Shaping a minibinder for a fungal trafficking protein

The starting design was a minibinder of 80 residues, lying with its first two helices against the trafficking protein particle complex subunit 2-like protein from Fungi incertae sedis.

The target sequence: MAANSNMNGTNPKITGLAVIGKNNNPLYIRNFTNQPSLKYHFLAHTSCDVLEEKGLLYIMEDLSVYGYMTNTRIKFVLMVTVADTAIKDQDIKGIFRKIHSAYVDLQLDPFWDPETSSMISNQNFIRQIDAIVMKSSFA

The starting binder: MEPLTFAQILKLMIDTLEVKSKKAEEAKKSRRAARRARRELKWLKQWAKLYLEAADEEAENSEETKEAKEQLRALLRELD

Predicted complex (target, then binder):
């Protein structure tokens, strides 16, 4: 099984997602690839410092990192492959809107509190995230 | 931005933990500063544990990465 740094095909693909609490605590971190997770944890963590800006936060070797912060200061960080097809702002905004909606549904759960919970384990939230990632297209 | 190795990422976490730990010690002079510093360190320790878990998923680590992992584990134990 070979890691191929040239996995940037014609279209971008979502490779990672983080949800970060208002105190910059990690709530949810996903790696949608078979690559090591440390890079995604690092990118999510370091994005906390720059999340006053929304949209494209920075570009690394083979990834673009995007950020979004809710009115309640919950932060979403999305990692996407760099590919030949450029990523449109409305595509990123649409993805964040869907993630935000899933998070709002999670907040309706009376047994979950982002201030005291260490990580999100709600299965409905996880399934919604999987669906968003599977159905996302940038073409 | 240049890519970082696993060892470099772990060393950055170690350095950050050391800085925040020192700030927490200095903050003992003020009740408000002490509470804030303890909270920041608490969450940074949670991030550090996630870094270690992620690094442990990798079957092969360089000698440098193995050393950084052990150093970070030792630091987390010390900060408990």
């Amino acid at each position: 099984m070979a890691a191929n740094s040239n996995m940037n095909g014609t279209n971008p693909k979502i490779t990672g997602l983080a949800v970060i609490g208002k105190n910059n605590n990690p709530l949810y971190i996903r790696n949608f690839t078979n690559q090591p997770s440390l890079k995604y944890h690092f990118l999510a963590h370091t994005s906390c410092d720059v999340l006053e800006e929304k949209g494209l936060l920075y570009i690394m070797e083979d990834l673009s990192v995007y950020g979004y912060m809710t009115n309640t200061r919950i932060k979403f960080v999305l990692m996407v492959t760099v590919a030949d097809t450029a990523i449109k702002d409305q595509d990123i905004k649409g993805i964040f809107r869907k993630i935000h909606s899933a998070y709002v549904d999670l907040q309706l759960d009376p047994f979950w509190d982002p201030e005291t919970s260490s990580m999100i384990s709600n299965q409905n939230f996880i399934r919604q995230i999987d669906a968003i990632v599977m159905k996302s297209s940038f073409a | 931005m240049e890519p970082l190795t696993f060892a470099q990422i772990l060393k950055l976490m170690i350095d950050t933990l050391e800085v925040k730990s020192k700030k927490a010690e200095e903050a003992k002079k003020s009740r408000r500063a002490a509470r804030r510093a303890r909270r920041e360190l608490k969450w940074l320790k949670q991030w550090a544990k996630l870094y270690l878990e992620a690094a442990d998923e990798e079957a092969e680590n360089s000698e440098e990465t193995k050393e950084a992992k052990e150093q970070l584990r030792a630091l987390l134990r010390e900060l408990d």

The binder's first helix rested on target L38 and F42, while its second followed the same target helix from S37 to H45 and reached the loop spanning N23 to P26. All the structures and binding changes here came from a computational model, and none was measured. Each trial mutated the best binder so far, which we'll call the parent.

Bearing I9A+L44H, the binder in the first trial was predicted to bind with about unchanged strength. Shrinking first-helix I9 kept the contact with target L38 but gave up F42, while H44 on the second helix gained a hydrogen bond to target H45. Loss and gain may have cancelled, and the parent stayed.

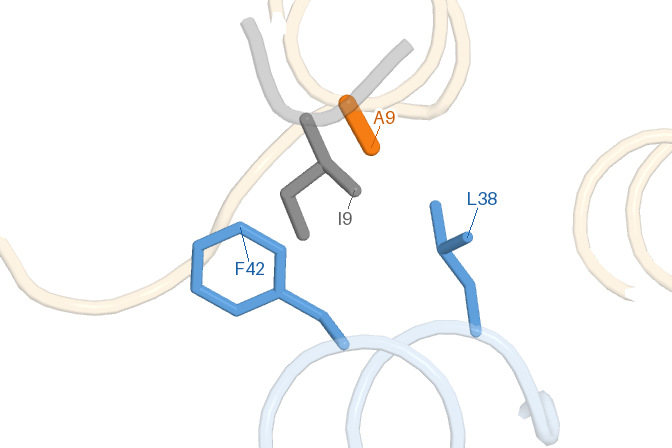
I9A beside target L38 and F42, with the old side chain gray, the new one orange and target residues blue. Throughout, dashed lines are the polar contacts of just the one model drawn; only those that persist from model to model count as bonds in the text.

Given L10E, the variant was expected to fall short of the parent. The first-helix leucine had leaned on target L38, and with glutamate there the model could not place the binder reliably. A charge probably suited that hydrophobic neighbor poorly.

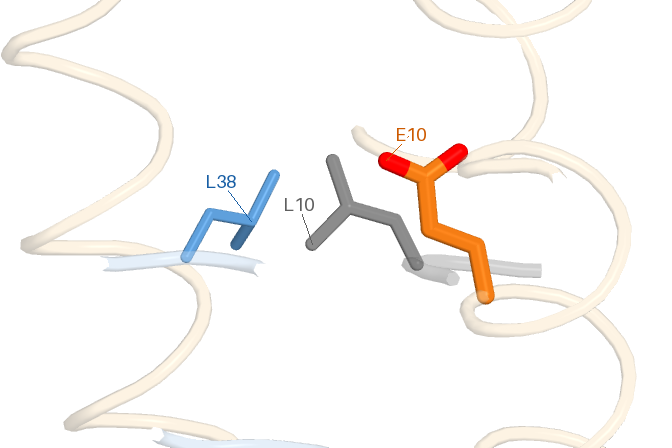
L10E with target L38.

When I9L+L50T was made, predicted binding was poorer. L9 still met target L38 and F42. On the second helix, L50 had lain against target P26 and H41, whereas threonine touched P26, I29 and M119 and left H41. Losing leucine's cover over that histidine may have mattered, though the mutations were not separated.

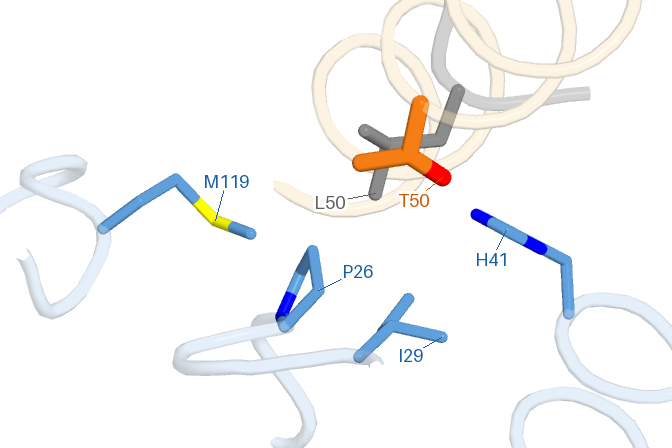
L50T among target P26, I29, H41 and M119.

Applied to the parent, I9L+E57D disfavored binding in the model, and no dependable arrangement emerged. Binder E57, late in the second helix, had hydrogen-bonded to target S37, which a shorter aspartate might struggle to reach. But I9L had now appeared in two setbacks, so it could equally have been responsible.

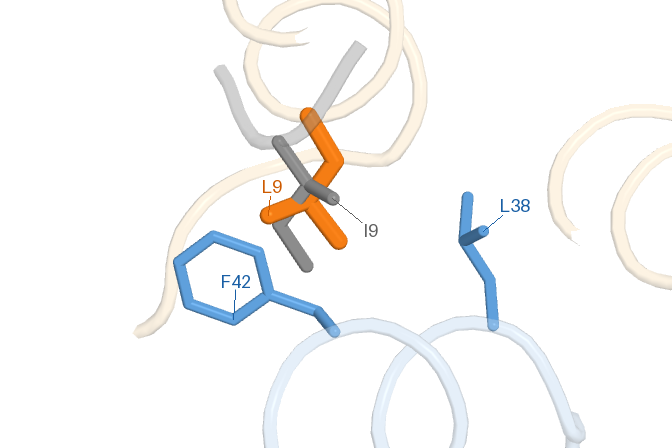
I9L next to target L38 and F42.

With Q46N+W47M, the modelled binder appeared to bind far less tightly, and its position became uncertain. In the second helix, Q46 had touched only target P26, but W47 had nestled among target I20, P26, I29, A44 and H45 and hydrogen-bonded to the N24 backbone. Methionine offers neither the broad ring nor its hydrogen-bond donor, making it the likelier cause.

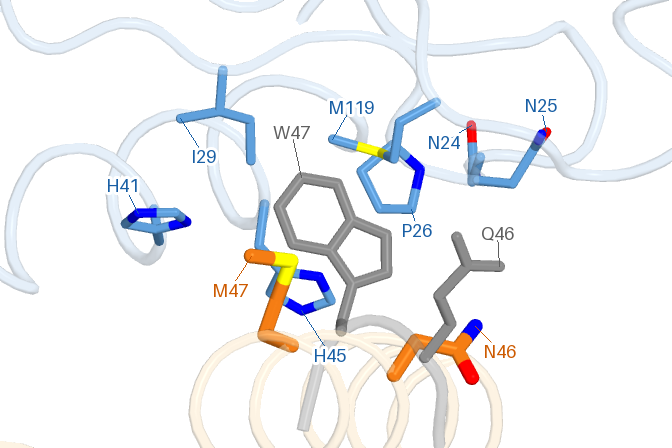
W47M and Q46N near target N24, P26, I29 and H45.

Introduced into the binder, L50I+A54S severely compromised the predicted affinity. L50 had covered target P26 and H41, and A54, a turn further along, had fitted against target S37, L38 and H41. The variant could not be placed with confidence, but branching near the backbone and a new hydroxyl could each have disturbed that close fit.

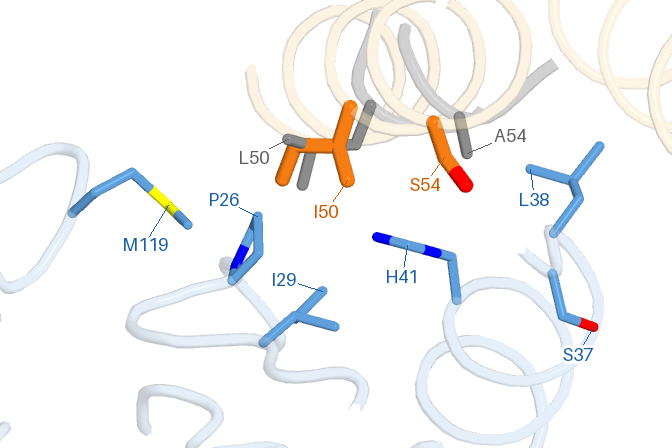
L50I and A54S facing target P26, S37, L38 and H41.

Bearing A54S alone, the binder was predicted to bind less strongly, again without a settled position. So serine was a liability by itself, perhaps because its hydroxyl crowded the snug space alanine had filled. The drop was smaller than in the previous trial, suggesting that L50I had added a cost of its own.

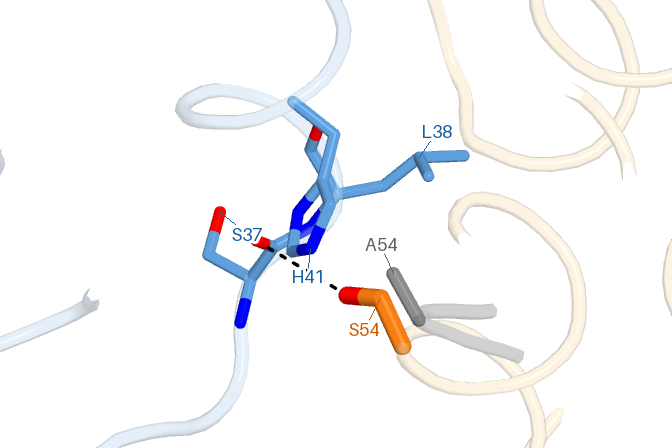
A54S against target S37, L38 and H41.

Given I9M+T16R, the variant was expected to surpass the parent. Methionine kept target L38 and F42 and extended to K39. Further along the first helix, T16 had made no lasting contact, whereas arginine lay against target H45, hydrogen-bonded to it and formed a salt bridge with target D49. Either longer side chain could have helped, and both were carried forward.

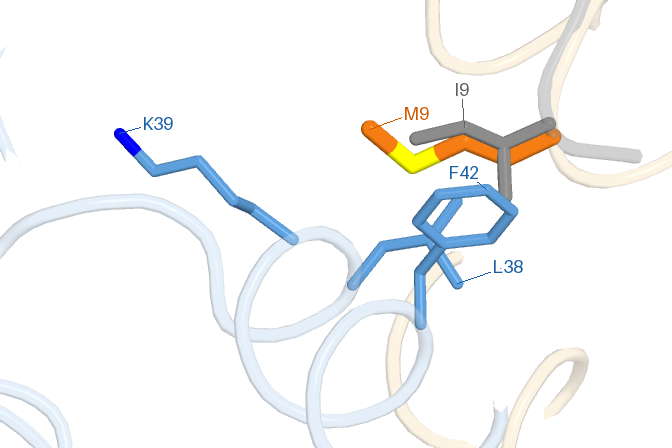
I9M with target L38, K39 and F42.

When F6P was made, predicted binding was better. This is surprising, since phenylalanine had rested on target P36 and L38, while proline only grazed L38. Binder L10 also lost target L38, and binder E57 its hydrogen bond to target S37. The contacts don't explain the gain, though proline often suits the start of a helix, where this residue sat. This variant became the parent.

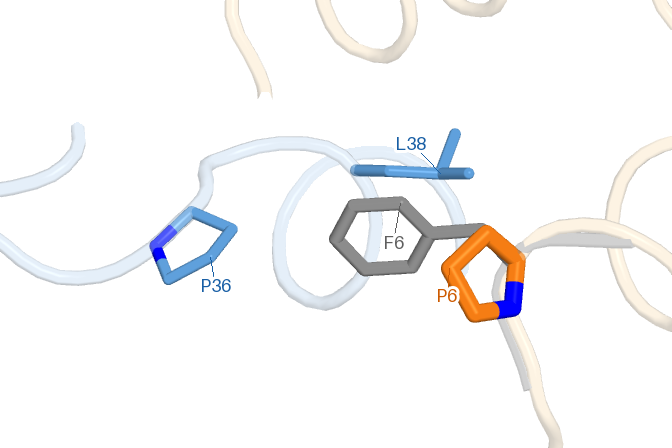
F6P beside target P36 and L38.

Applied to that parent, R31K+W43V favored binding in the model. Both lay in the second helix, where position 31 had no steady hold on the target with either residue. W43 had touched target N23, N25 and S117, while valine met N24 and N25. Perhaps this polar loop had little use for a large aromatic ring. Both mutations were kept, their separate effects unknown.

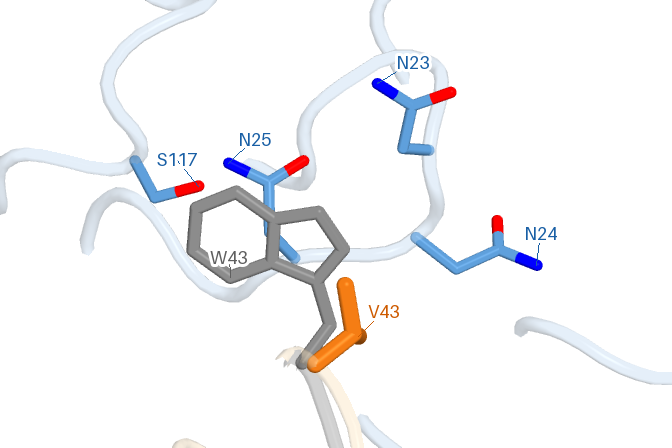
W43V near target N23, N24, N25 and S117.

With W47S+E58I, the binder appeared in the prediction to bind far less tightly. Serine merely brushed target P26 and H45, leaving the tryptophan's pocket largely empty, and binder L50 lost target H41 while Y51 lost target H45. In the loop after the second helix, I58 made only glancing contacts where glutamate had rested on target P36. Removing the tryptophan probably did most of the harm.

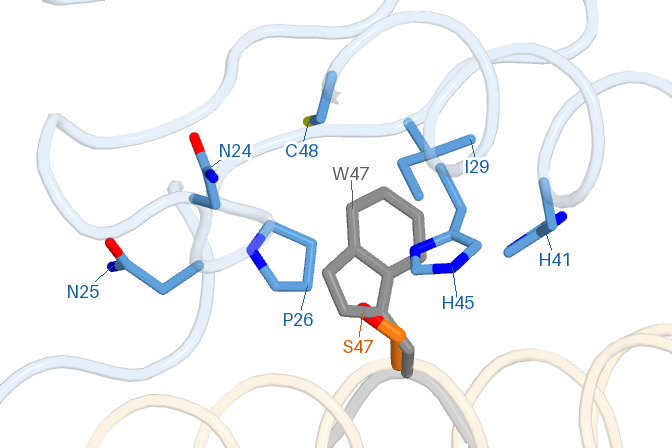
W47S among target N24, P26, I29 and H45.

Introduced into the binder, K20Q+N61P improved the computed affinity. Neither position, in the first helix and a loop respectively, steadily touched the target before or after. Elsewhere, binder E57 gained hydrogen bonds to the side chain and backbone of target S37, while binder R16 lost its hydrogen bond to target H45 and binder E58 left target P36. The effect was presumably indirect, perhaps through a stiffer loop, and the pair was carried forward.

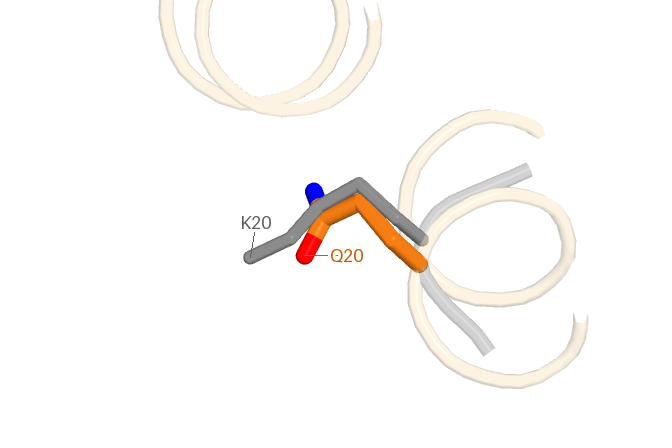
K20Q, with no target residue close enough to be drawn.

Bearing E2P+M13L, the binder was predicted to bind about as strongly as before. Position 2, in the opening loop, stayed clear of the target. First-helix M13 had pressed on target H45, which leucine hardly reached, and binder R16 also slipped off that histidine. Those contacts seemed dispensable, and the parent stayed.

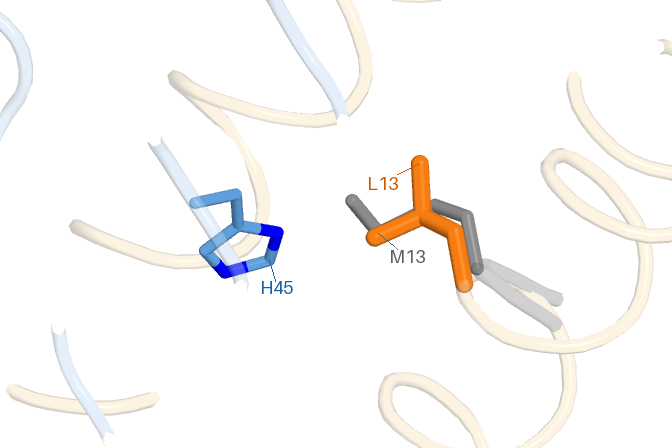
M13L with target H45.

Given L12I+M13L, the variant was expected to roughly equal the parent. Isoleucine took over leucine's contact with target F42, and binder positions 13 and 16 again loosened from target H45. Neither mutation was kept.

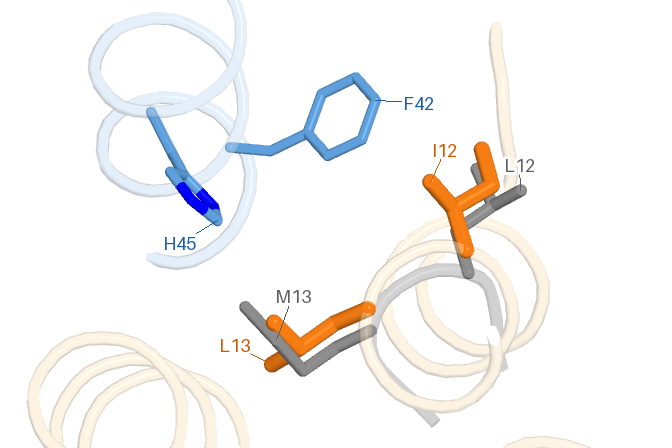
L12I and M13L beside target F42 and H45.

When L12I was made alone, predicted binding was comparable, and the parent remained. Both side chains lay against target F42, suggesting that this first-helix position accepted either hydrophobic shape.

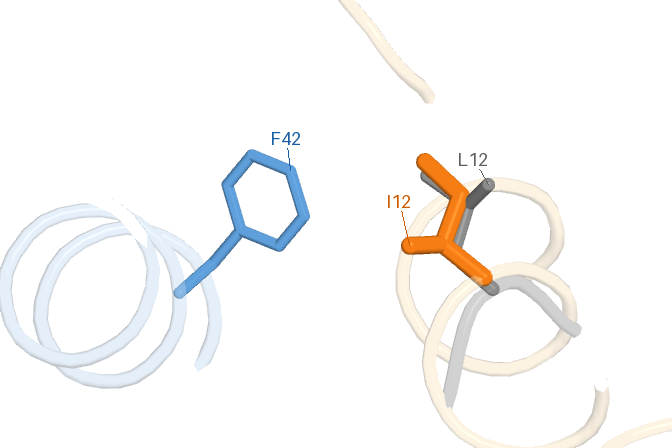
L12I against target F42.

Applied to the parent, R39K+E57A was about neutral for modelled binding. On the second helix, R39 had only skimmed target N23, and lysine made no steady contact. Alanine traded the hydrogen bonds to target S37 for contact with target P36, while binder E58 picked up S37 and a hydrogen bond to the target's L38 backbone. The neighbor may have compensated, so the E57 bonds looked replaceable. The pair was not adopted.

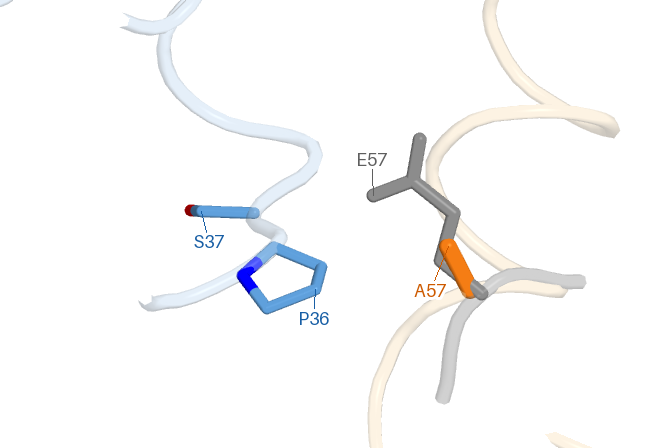
E57A near target P36 and S37.

With W47T+Y51N, the modelled binder appeared to bind far less tightly, and it could not be reliably positioned. Along with the tryptophan, this removed the second-helix tyrosine that had spanned target L38, H41, F42 and H45 and hydrogen-bonded to H45. Small polar residues presumably could not fill the space of those rings.

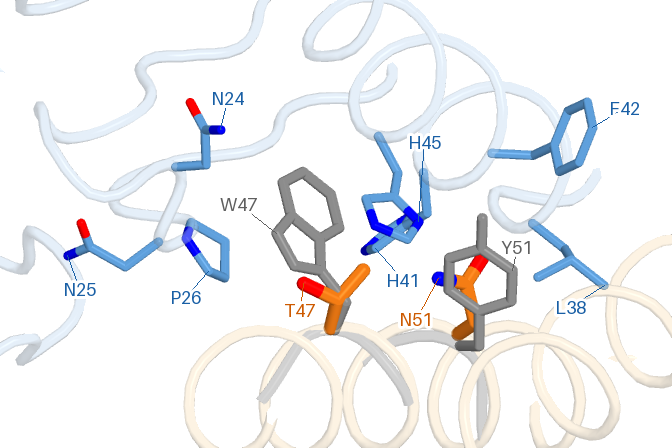
W47T and Y51N, laid onto the earlier design's pose, with target N24, P26, L38, H41, F42 and H45.

Introduced into the binder, V43H+A54M compromised the predicted affinity. Histidine added target N23 to valine's contact with N25, and methionine added target P36 to alanine's neighbors, yet binder E57 lost its hydrogen bonds to target S37. As with serine, position 54 may have lacked room for anything larger, although V43H could have contributed.

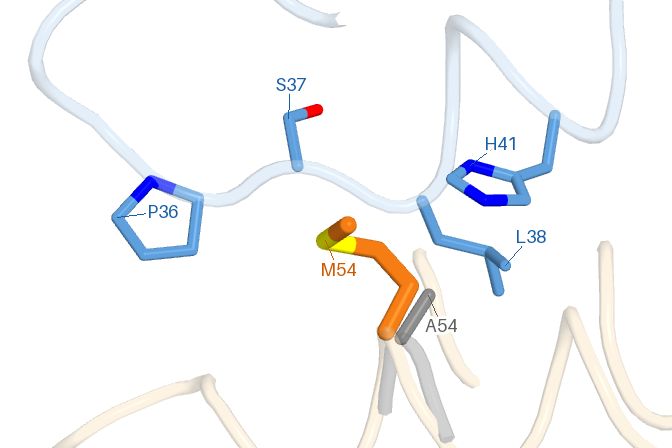
A54M among target P36, S37, L38 and H41.

Bearing L4M+Y51N, the binder was predicted to bind less strongly. Methionine in the opening loop kept leucine's contact with target F42, but asparagine retained only target L38, giving up H41, F42 and H45. New hydrogen bonds, from binder R16 to target H45 and the binder's L50 backbone to target H41, apparently did not make up for the missing ring.

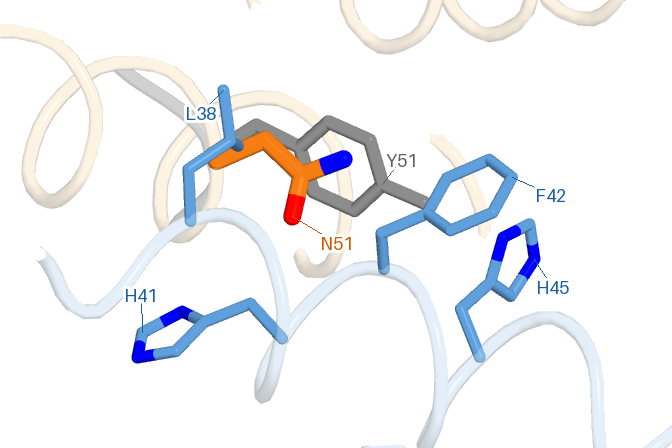
Y51N facing target L38, H41, F42 and H45.

The best design overall was therefore the one from trial 12, carrying F6P+I9M+T16R+K20Q+R31K+W43V+N61P. It had a confidently modelled interface and was predicted to bind far better than the start.

Its sequence: MEPLTPAQMLKLMIDRLEVQSKKAEEAKKSKRAARRARRELKVLKQWAKLYLEAADEEAEPSEETKEAKEQLRALLRELD

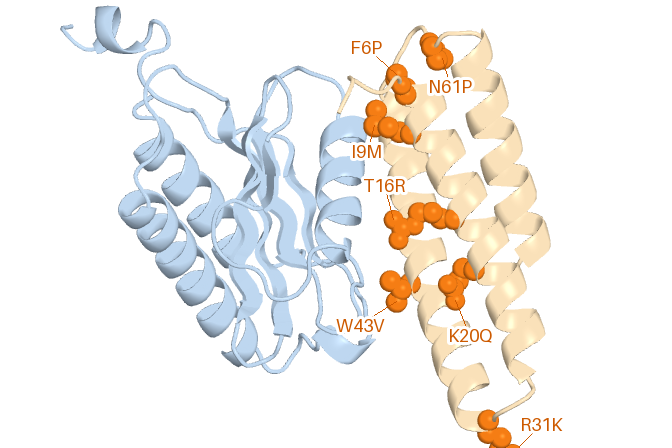
The whole final complex, with the target pale blue, the binder pale orange and the side chains that differ from the start as orange spheres.

So what did this target want? The predictions favored an aromatic core on the binder's second helix, with W47 between the target's P26 loop and H45, and Y51 across target L38, H41, F42 and H45. Beside them, they favored leucine at 50 and a small, nonpolar alanine at 54. On the first helix, they favored hydrophobic residues at 9, 10 and 12 facing target L38 and F42, with M9 gaining in company with an R16 that reached target D49. Proline at 6 was favored, and valine sufficed at 43, while positions 12 and 13 tolerated similar hydrophobic residues and 57 could give up its hydrogen bonds. The predictions argued against a negative charge at 10, anything larger or more polar at 54, and shorter or beta-branched residues at 50. Above all, they argued against removing W47, since every variant lacking it was predicted to bind far more weakly.